# Antibody Fv design against the SMOC1 thyroglobulin type-1 domain

The target was a thyroglobulin type-1 domain of mouse SPARC-related modular calcium-binding protein 1 (SMOC1).

Target sequence: QSKCRLERAQALEQAKKPQEAVFVPECGEDGSFTQVQCHTYTGYCWCVTPDGKPISGSSVQNKTPVC

The site comprised helical Gln14, the loop from Gln19 to Phe23, strand residues His39, Tyr44 and Trp46, the loop from Thr40 to Thr42, and loop residues Pro54, Ser59 and Gln61.

Starting Fv: VH: QVQLVQSGAEVKKPGASVKVSCKASGYTFTNFFMNWVRQATGQGLEWMGWIFTKVGIAGYAQKFQGRVTMTRNTSISTAYMELSSLRSEDTAVYYCARAIFHGYHFAMDYWGQGTTVTVSS VL: QSVLTQPPSVSAAPGQKVTISCSGSSSNIGRYHVSWYQQLPGTAPKLLIYDDNKRPSGIPDRFSGSKSGTSATLGITGLQTGDEADYYCGTNDNRGNTDSVFGGGTKLTVL

Structure prediction before any mutation:
């Protein structure tokens, strides 16, 4: 399984705890990280590298960043 | 057991900066937001901002925008708050607080012991 | 200064009940859940109530929370001298960000 899908599965399991602000990564059909990642509850979105690392300064609230 | 341990008291002159640390243990640091809240002597609680420790993105209260920077080092489970251009009005106890985030709000379930910052006027 | 309004003080005798109000607006309490914090003298705040009416583990059921419209209420029954503290409500405010806001605090005296 890809890094993204493994991280997503772990995050979904942890999200069953209602008090945690767990970030659930978004994966493409090929199992790679999608270029834009969002934290639904805060409305923040940011850009990531192909291996899922956040790109500094790319975050925006309630909008889609330009990657 | 969840624990937040903050750096020691600071005495600063006006115009200086201060950086307070908050070391977390007993939970997965990157699964929770860290908030910073201050309290001047005899006053109420004042929210300063949050950092999403997984990603390192931060949101700041408008009052502190441009003077505050919140960062973290995930390898040592430590959050930081730096406040620049200090004034006597910044004299306060500064708290870090872990937040549970559910239904689009923060509830701060564990707090550090506080760090007293004194700015000589 | 504070967008959430609390009475500055309340008092009652041991064994009695008090309520502490927290008044806000449609941009905060009317939209978001409310939390309550207890701050004993010389200590950090402690979470007492979250999600309007839920208690964390270890908080006795004599502490209760409720919310109606743009106002929230903390109830404390069976008052003990150890309940003397400052109490703060907190929530988010939808002024373009996920900003947390606190009430001005209420000093509880147990006479």
């Amino acid at each position: 399984q890809s890094k993204c899908r493994l991280e997503r599965a772990q995050a979904l399991e942890q999200a069953k705890k209602p008090q945690e602000a767990v970030f659930v990564p978004e994966c493409g059909e090929d199992g790679s990280f999608t270029q834009v990642q969002c934290h639904t509850y805060t409305g923040y979105c940011w850009c990531v590298t192909p291996d899922g690392k956040p790109i500094s300064g790319s975050s925006v609230q309630n909008k889609t960043p330009v990657c | 057991q969840v624990q937040l341990v903050q750096s020691g008291a600071e005495v600063k002159k006006p115009g200086a900066s201060v950086k307070v640390s908050c070391k977390a243990s007993g939970y997965t640091f990157t699964n929770f937001f860290m908030n910073w809240v201050r309290q001047a002597t005899g006053q109420g609680l004042e929210w300063m901002g949050w950092i999403f420790t997984k990603v390192g993105i931060a949101g700041y209260a408008q009052k502190f925008q441009g003077r505050v920077t919140m960062t973290r080092n995930t390898s040592i489970s430590t959050a930081y708050m730096e406040l620049s251009s200090l004034r006597s009005e910044d004299t306060a106890v500064y708290y870090c607080a872990r937040a549970i985030f559910h239904g689009y709000h923060f509830a701060m379930d564990y707090w550090g012991q506080g760090t007293t910052v004194t700015v000589s006027s | 200064q504070s967008v959430l309004t609390q009475p500055p003080s309340v008092s009652a005798a041991p064994g009695q009940k008090v309520t502490i109000s927290c008044s806000g607006s449609s941009s905060n309490i009317g939209r978001y859940h409310v939390s309550w914090y207890q701050q004993l003298p010389g200590t950090a705040p402690k979470l007492l109530i979250y999600d309007d009416n839920k208690r964390p583990s270890g908080i006795p059921d004599r502490f209760s929370g409720s919310k109606s419209g743009t106002s929230a209420t903390l109830g404390i029954t069976g008052l003990q001298t150890g309940d003397e503290a400052d109490y703060y409500c907190g929530t988010n405010d939808n002024r373009g960000n996920t900003d947390s806001v606190f009430g001005g605090g209420t000093k509880l005296t147990v006479l």

Binder residues carry H: or L: for the heavy or light chain, target residues have no prefix, and numbering is sequential along each chain. All structures and binding outcomes here were computed, not measured.

## CDR-H2 and the CDR3 loops

Introduced into the starting Fv, H:F52M + L:N94L produced a predicted gain in binding and became the working design. The start could not be placed reliably on the target, whereas the mutant settled with H:Met52 against His39 and Trp46. Flexible methionine may have fitted these rings better than phenylalanine. L:Leu94 made no lasting contact, but its contribution was not separated.

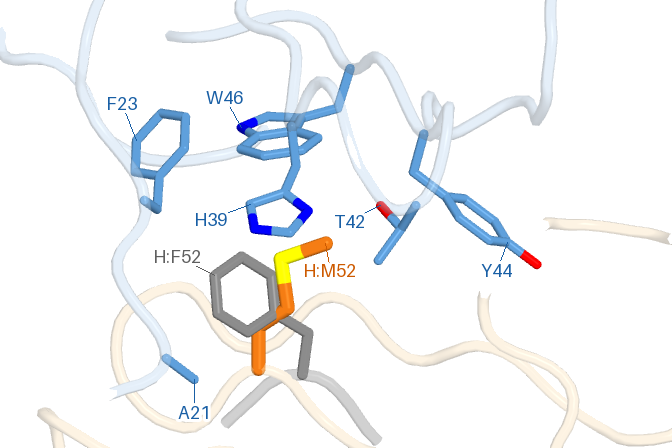
H:F52M near target Phe23, His39 and Trp46, with the old side chain gray, the new one orange and target residues blue. The close-ups each come from a single predicted structure, whose polar contacts are dashed; some don't hold up in repeat predictions, and the text doesn't count them.

Mutant H:F101Q + H:F106L registered about level in predicted affinity and was not kept. H:Phe101 had formed a backbone hydrogen bond with Gln19 and rested on Ala21 and Tyr41; glutamine retained only Tyr41. H:106 stayed off the target, and new contacts elsewhere with Gln14, Gln19 and Gln61 may have compensated.

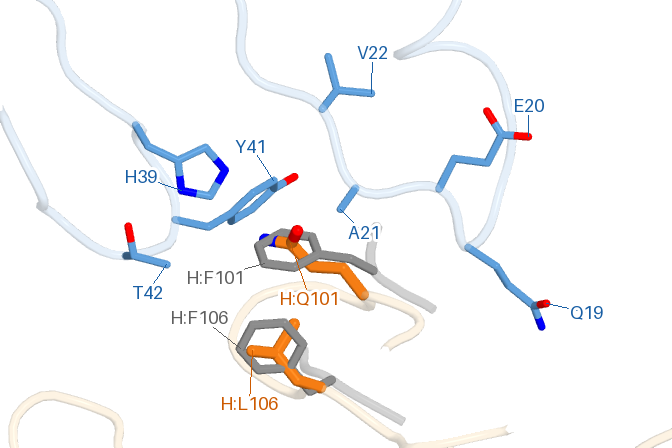
H:F101Q + H:F106L with target Gln19, Ala21 and Tyr41.

Engineered into the working design, H:F101Q + H:H105N + L:D93P greatly tightened predicted binding, and all three were carried forward. H:Gln101 kept the backbone bond to Gln19 but gave up the ring's packing, while the other two positions had no stable contact before or after. H:Met52 and H:Ile57 gained Tyr44, and L:Leu94 gained Tyr41. The benefit may have come through loop shape, perhaps with proline stiffening CDR-L3, but no substitution was isolated.

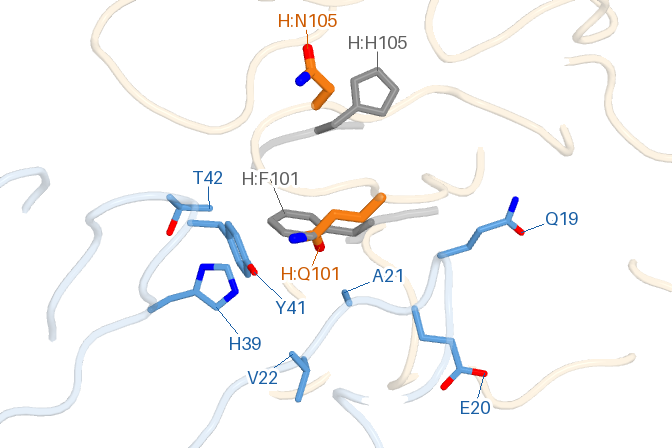
H:F101Q + H:H105N with target Gln19, Ala21 and Tyr41.

Bearing H:M52L + L:L94G, the binder was predicted to bind about as strongly, and the working design stood. H:Met52 had reached His39, Thr42, Tyr44 and Trp46, while leucine met only Phe23. Glycine at L:94 gave up Tyr41 and Thr42. New contacts from H:Asn31 and H:Lys54 to Gln14 possibly offset the lost packing.

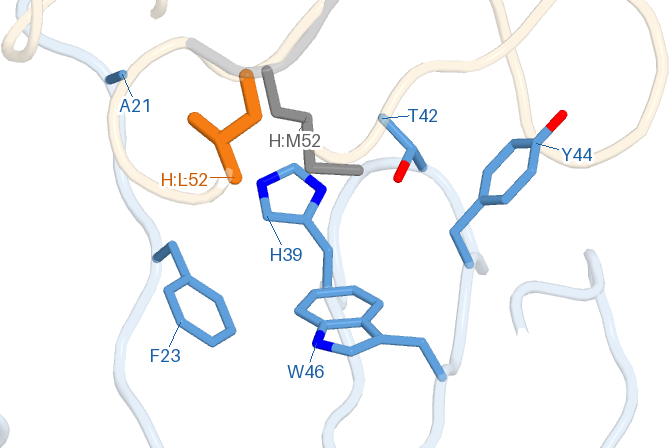
H:M52L among target Phe23, His39, Tyr44 and Trp46.

## Around target Gln19, Tyr41 and Gln61

Following H:N31F + H:I100Y + L:G96N, predicted binding was sharply reduced, and the mutant was dropped. H:Asn31 had hydrogen-bonded to Gln14, Glu20 and, backbone to backbone, Ala21; phenylalanine merely leaned on Gln14. H:100 moved from Gln19 to Pro18, L:96 traded Gln61 for Asn62, and H:Gln101 lost its bond to Gln19. Disruption of this polar network was a likely cause.

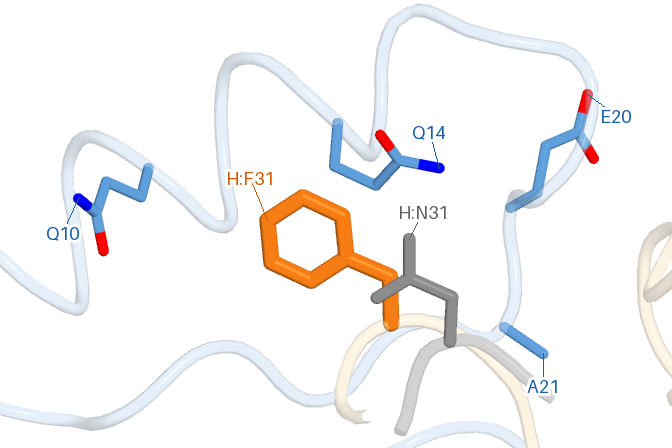
H:N31F beside target Gln14, Glu20 and Ala21.

H:G59M + H:Q101L + H:Y104L was flagged in the predictions as probably far looser and was set aside. The substituted positions explained little: H:59 still grazed Tyr44, H:Leu101 kept the Gln19 bond and added Glu20 and Ala21, and H:Leu104 still met Tyr41. Packing lost elsewhere may have mattered more, namely H:Asn31 on Glu20, H:Ile57 on Tyr44 and L:Leu94 on Tyr41.

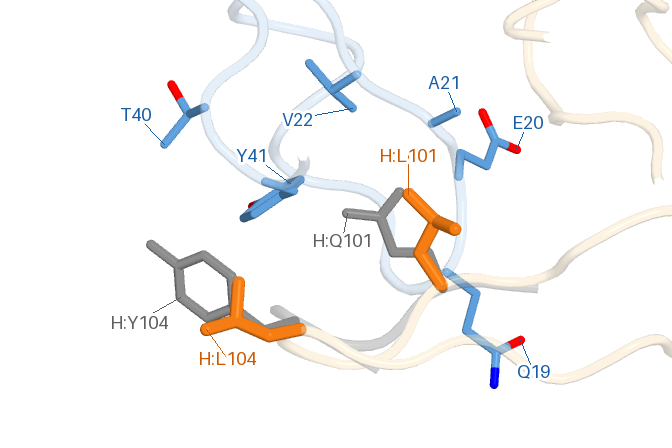
H:Q101L + H:Y104L with target Gln19, Glu20, Ala21 and Tyr41.

Introducing L:L94Y + L:N97M produced a predicted loss in binding, so neither was kept. Tyrosine lay against Tyr41 and Thr42 as leucine had, while methionine lost asparagine's faint contact with Gln61 and Asn62. A nonpolar side chain may have suited those amides poorly, though the contacts gave no clear cause.

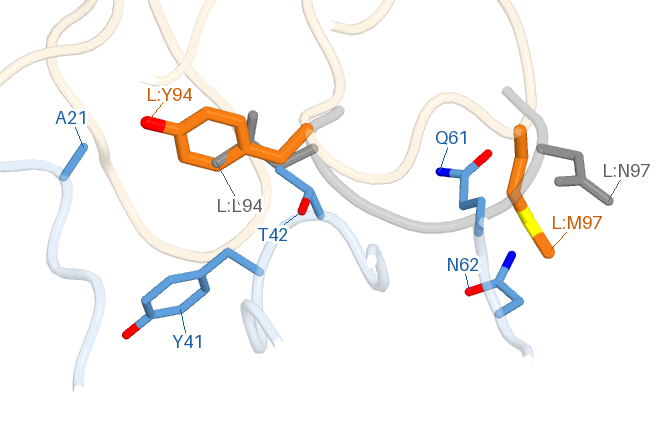
L:L94Y + L:N97M with target Tyr41, Thr42, Gln61 and Asn62.

Mutant H:Q101F + L:G96T registered lower predicted affinity and was discarded. Both positions kept their backbone bonds, to Gln19 and Gln61 respectively, and phenylalanine added packing on Gln19 and Ala21. However, L:Tyr50 lost its hydrogen bond to Gln19, a polar contact that the extra packing may not have replaced.

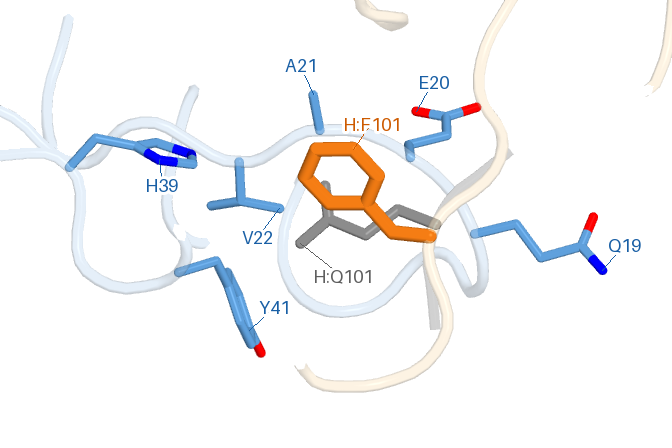
H:Q101F beside target Gln19 and Ala21.

Built into the working design, H:N31Y + H:I100N + H:Y104L greatly loosened modelled binding and went no further. H:Tyr31 still bonded to Gln14 but lacked asparagine's bonds to Glu20 and Ala21. H:Asn100 only brushed Gln19, where isoleucine had packed, and H:Leu104 retained Tyr41. As in the other mutant altering H:31 and H:100, the H:Gln101 bond to Gln19 disappeared, suggesting that one or both helped align this target loop.

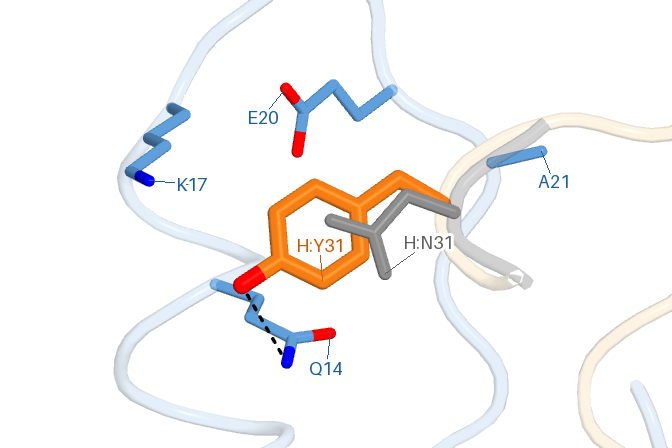
H:N31Y beside target Gln14, Glu20 and Ala21.

## The Trp46 face and the surrounding loops

Bearing H:V55K + H:Q101F, the binder was predicted to bind far less strongly, and the pair was rejected. H:Val55 had sat against Phe23 and Trp46, but the mutant had no reliable placement from which to read contacts. The other H:Q101F mutants retained a pose, so a charge placed at this aromatic patch was the likelier cause.

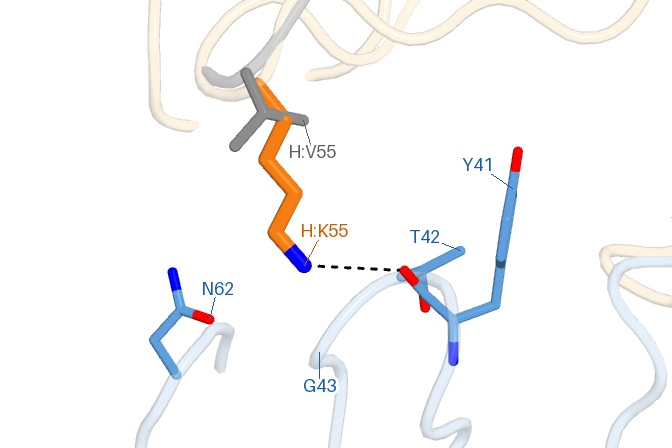
H:V55K, with the old binder laid onto the new pose, near target Tyr41, Thr42, Gly43 and Asn62.

After H:I57V + L:G96H, computed binding was reduced, and the working design stayed. H:Ile57 had spanned Tyr44, Trp46 and Ser59, whereas the shorter valine met Trp46 and Pro54. Histidine replaced glycine's backbone bond to Gln61 with glancing contacts. H:Met52 also left Tyr44, so either poorer coverage of that ring or the missing bond could have been responsible.

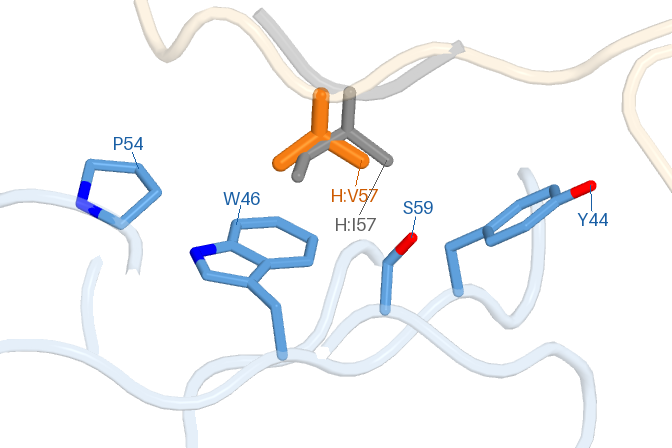
H:I57V with target Tyr44, Trp46, Pro54 and Ser59.

H:Q101F + H:Y104D was predicted to be probably looser and was not adopted. Phenylalanine kept the backbone bond and added packing on Gln19, Ala21 and Tyr41, but aspartate lost the contact H:Tyr104 had made with Tyr41. A short, charged side chain was plausibly a poor partner for that ring. H:Met52 and H:Ile57 also left Tyr44, and L:Tyr50 lost its Gln19 bond.

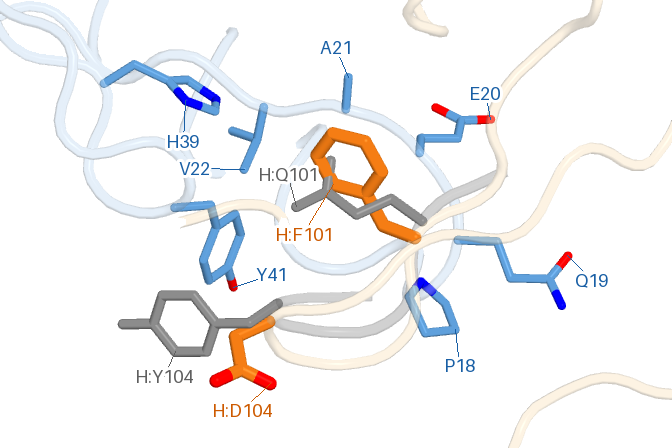
H:Q101F + H:Y104D with target Gln19, Ala21 and Tyr41.

Placed in the working design, H:V55L + H:I57L produced a loss in predicted binding and was dropped. H:Leu55 still met Phe23 and Trp46, while H:Leu57 kept Tyr44 and Trp46 but not Ser59. New backbone bonds appeared elsewhere, so the contacts explained the loss poorly. The patch may have preferred the beta-branched shapes of valine and isoleucine.

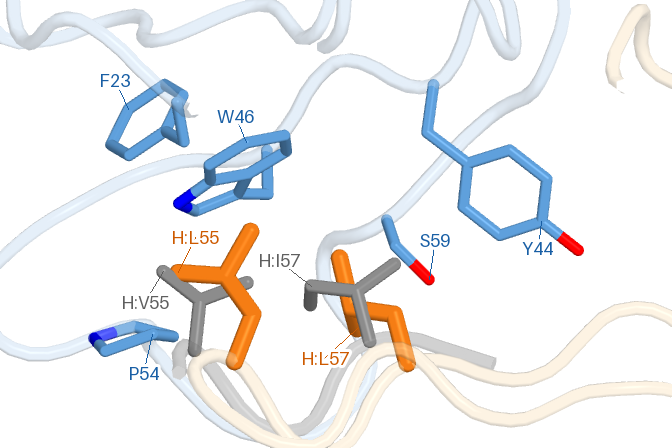
H:V55L + H:I57L with target Phe23, Tyr44, Trp46 and Ser59.

## CDR-H3 and the CDR2 loops

Mutant H:A58Y + H:Q101M came out roughly flat in predicted affinity and was not retained. Tyrosine only skimmed Tyr44, as alanine had. Methionine preserved the backbone bond to Gln19 and added Ala21, perhaps balancing the withdrawal of H:Met52 from Thr42 and Tyr44.

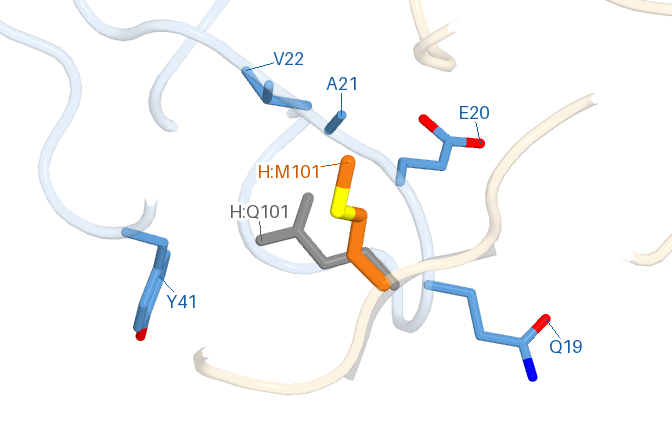
H:Q101M beside target Gln19, Ala21 and Val22.

Engineering in H:M52T + H:G103I greatly loosened predicted binding, and both were rejected. H:Met52 had lain among His39, Thr42, Tyr44 and Trp46, with H:Gly103 just reaching Tyr41; the mutant could not be positioned with confidence. Threonine may have been too short, or isoleucine may have crowded CDR-H3.

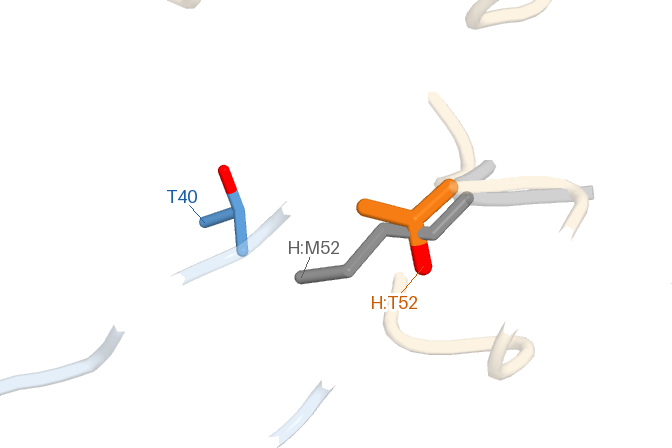
H:M52T, with the old binder laid onto the new pose, near target Thr40.

Bearing H:F106L + L:D52N, the binder was predicted to bind slightly more strongly and became the working design. Neither position held the target before or after, so any effect was presumably indirect. H:Gln101 gained packing on Ala21 and a hydrogen bond to the Val22 backbone, and H:Asn31 packed against Gln14, while H:Met52 left Thr42 and Tyr44.

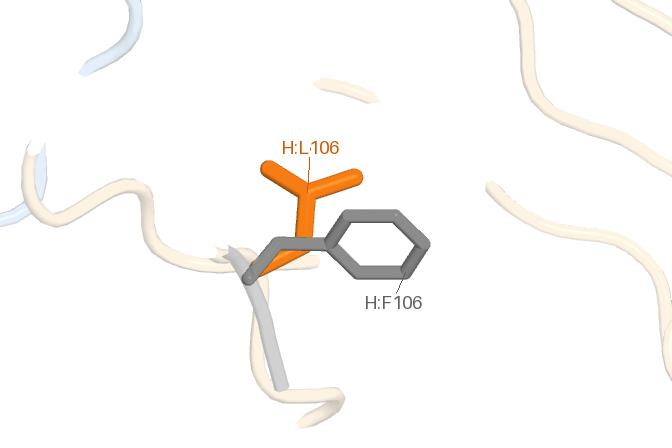
H:F106L, with no target residue close enough to be drawn.

## The whole interface

The best design carried H:F52M + H:F101Q + H:H105N + H:F106L + L:D52N + L:D93P + L:N94L. It was predicted to bind far better than the start, with a confidently modelled interface.

Final Fv: VH: QVQLVQSGAEVKKPGASVKVSCKASGYTFTNFFMNWVRQATGQGLEWMGWIMTKVGIAGYAQKFQGRVTMTRNTSISTAYMELSSLRSEDTAVYYCARAIQHGYNLAMDYWGQGTTVTVSS VL: QSVLTQPPSVSAAPGQKVTISCSGSSSNIGRYHVSWYQQLPGTAPKLLIYDNNKRPSGIPDRFSGSKSGTSATLGITGLQTGDEADYYCGTNPLRGNTDSVFGGGTKLTVL

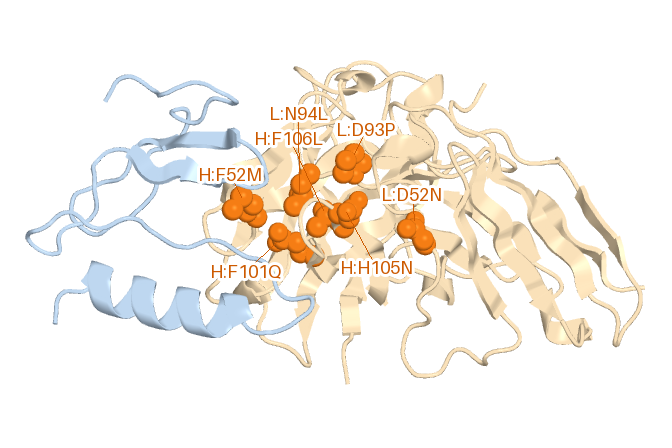
The final complex, with the target pale blue, the binder pale orange and side chains differing from the start as orange spheres.

The predictions favored a hydrophobic CDR-H2 over the target's aromatic face: H:Trp50 on Thr42 and Tyr44, H:Met52 on Phe23 and His39, and beta-branched H:Val55 and H:Ile57 around Trp46. Leucine at H:52 was tolerated in one pairing.

Along Gln19 to Val22, they favored hydrogen bonds from small, polar H:Asn31, from H:Gln101 and from L:Tyr50, supported by packing from H:Phe32, H:Phe33 and H:Ile100. Methionine also appeared acceptable at H:101. Aromatic H:Tyr104 and aliphatic L:Leu94 covered Tyr41, and the L:Gly96 backbone bonded to Gln61. Every predicted gain included a substitution without steady target contact, so loop positions behind the interface also deserved attention.

The predictions disfavored mutants with aromatics at H:31, charge at H:55 or H:104, leucine at H:104, leucine or valine at H:57, a return to phenylalanine at H:101, or replacement of L:Gly96 or H:Gly103. Each came with other substitutions, so these remained cautions drawn from combinations. Overall, the models favored closely fitted nonpolar side chains on the aromatic face, together with intact hydrogen bonds along the Gln19 loop.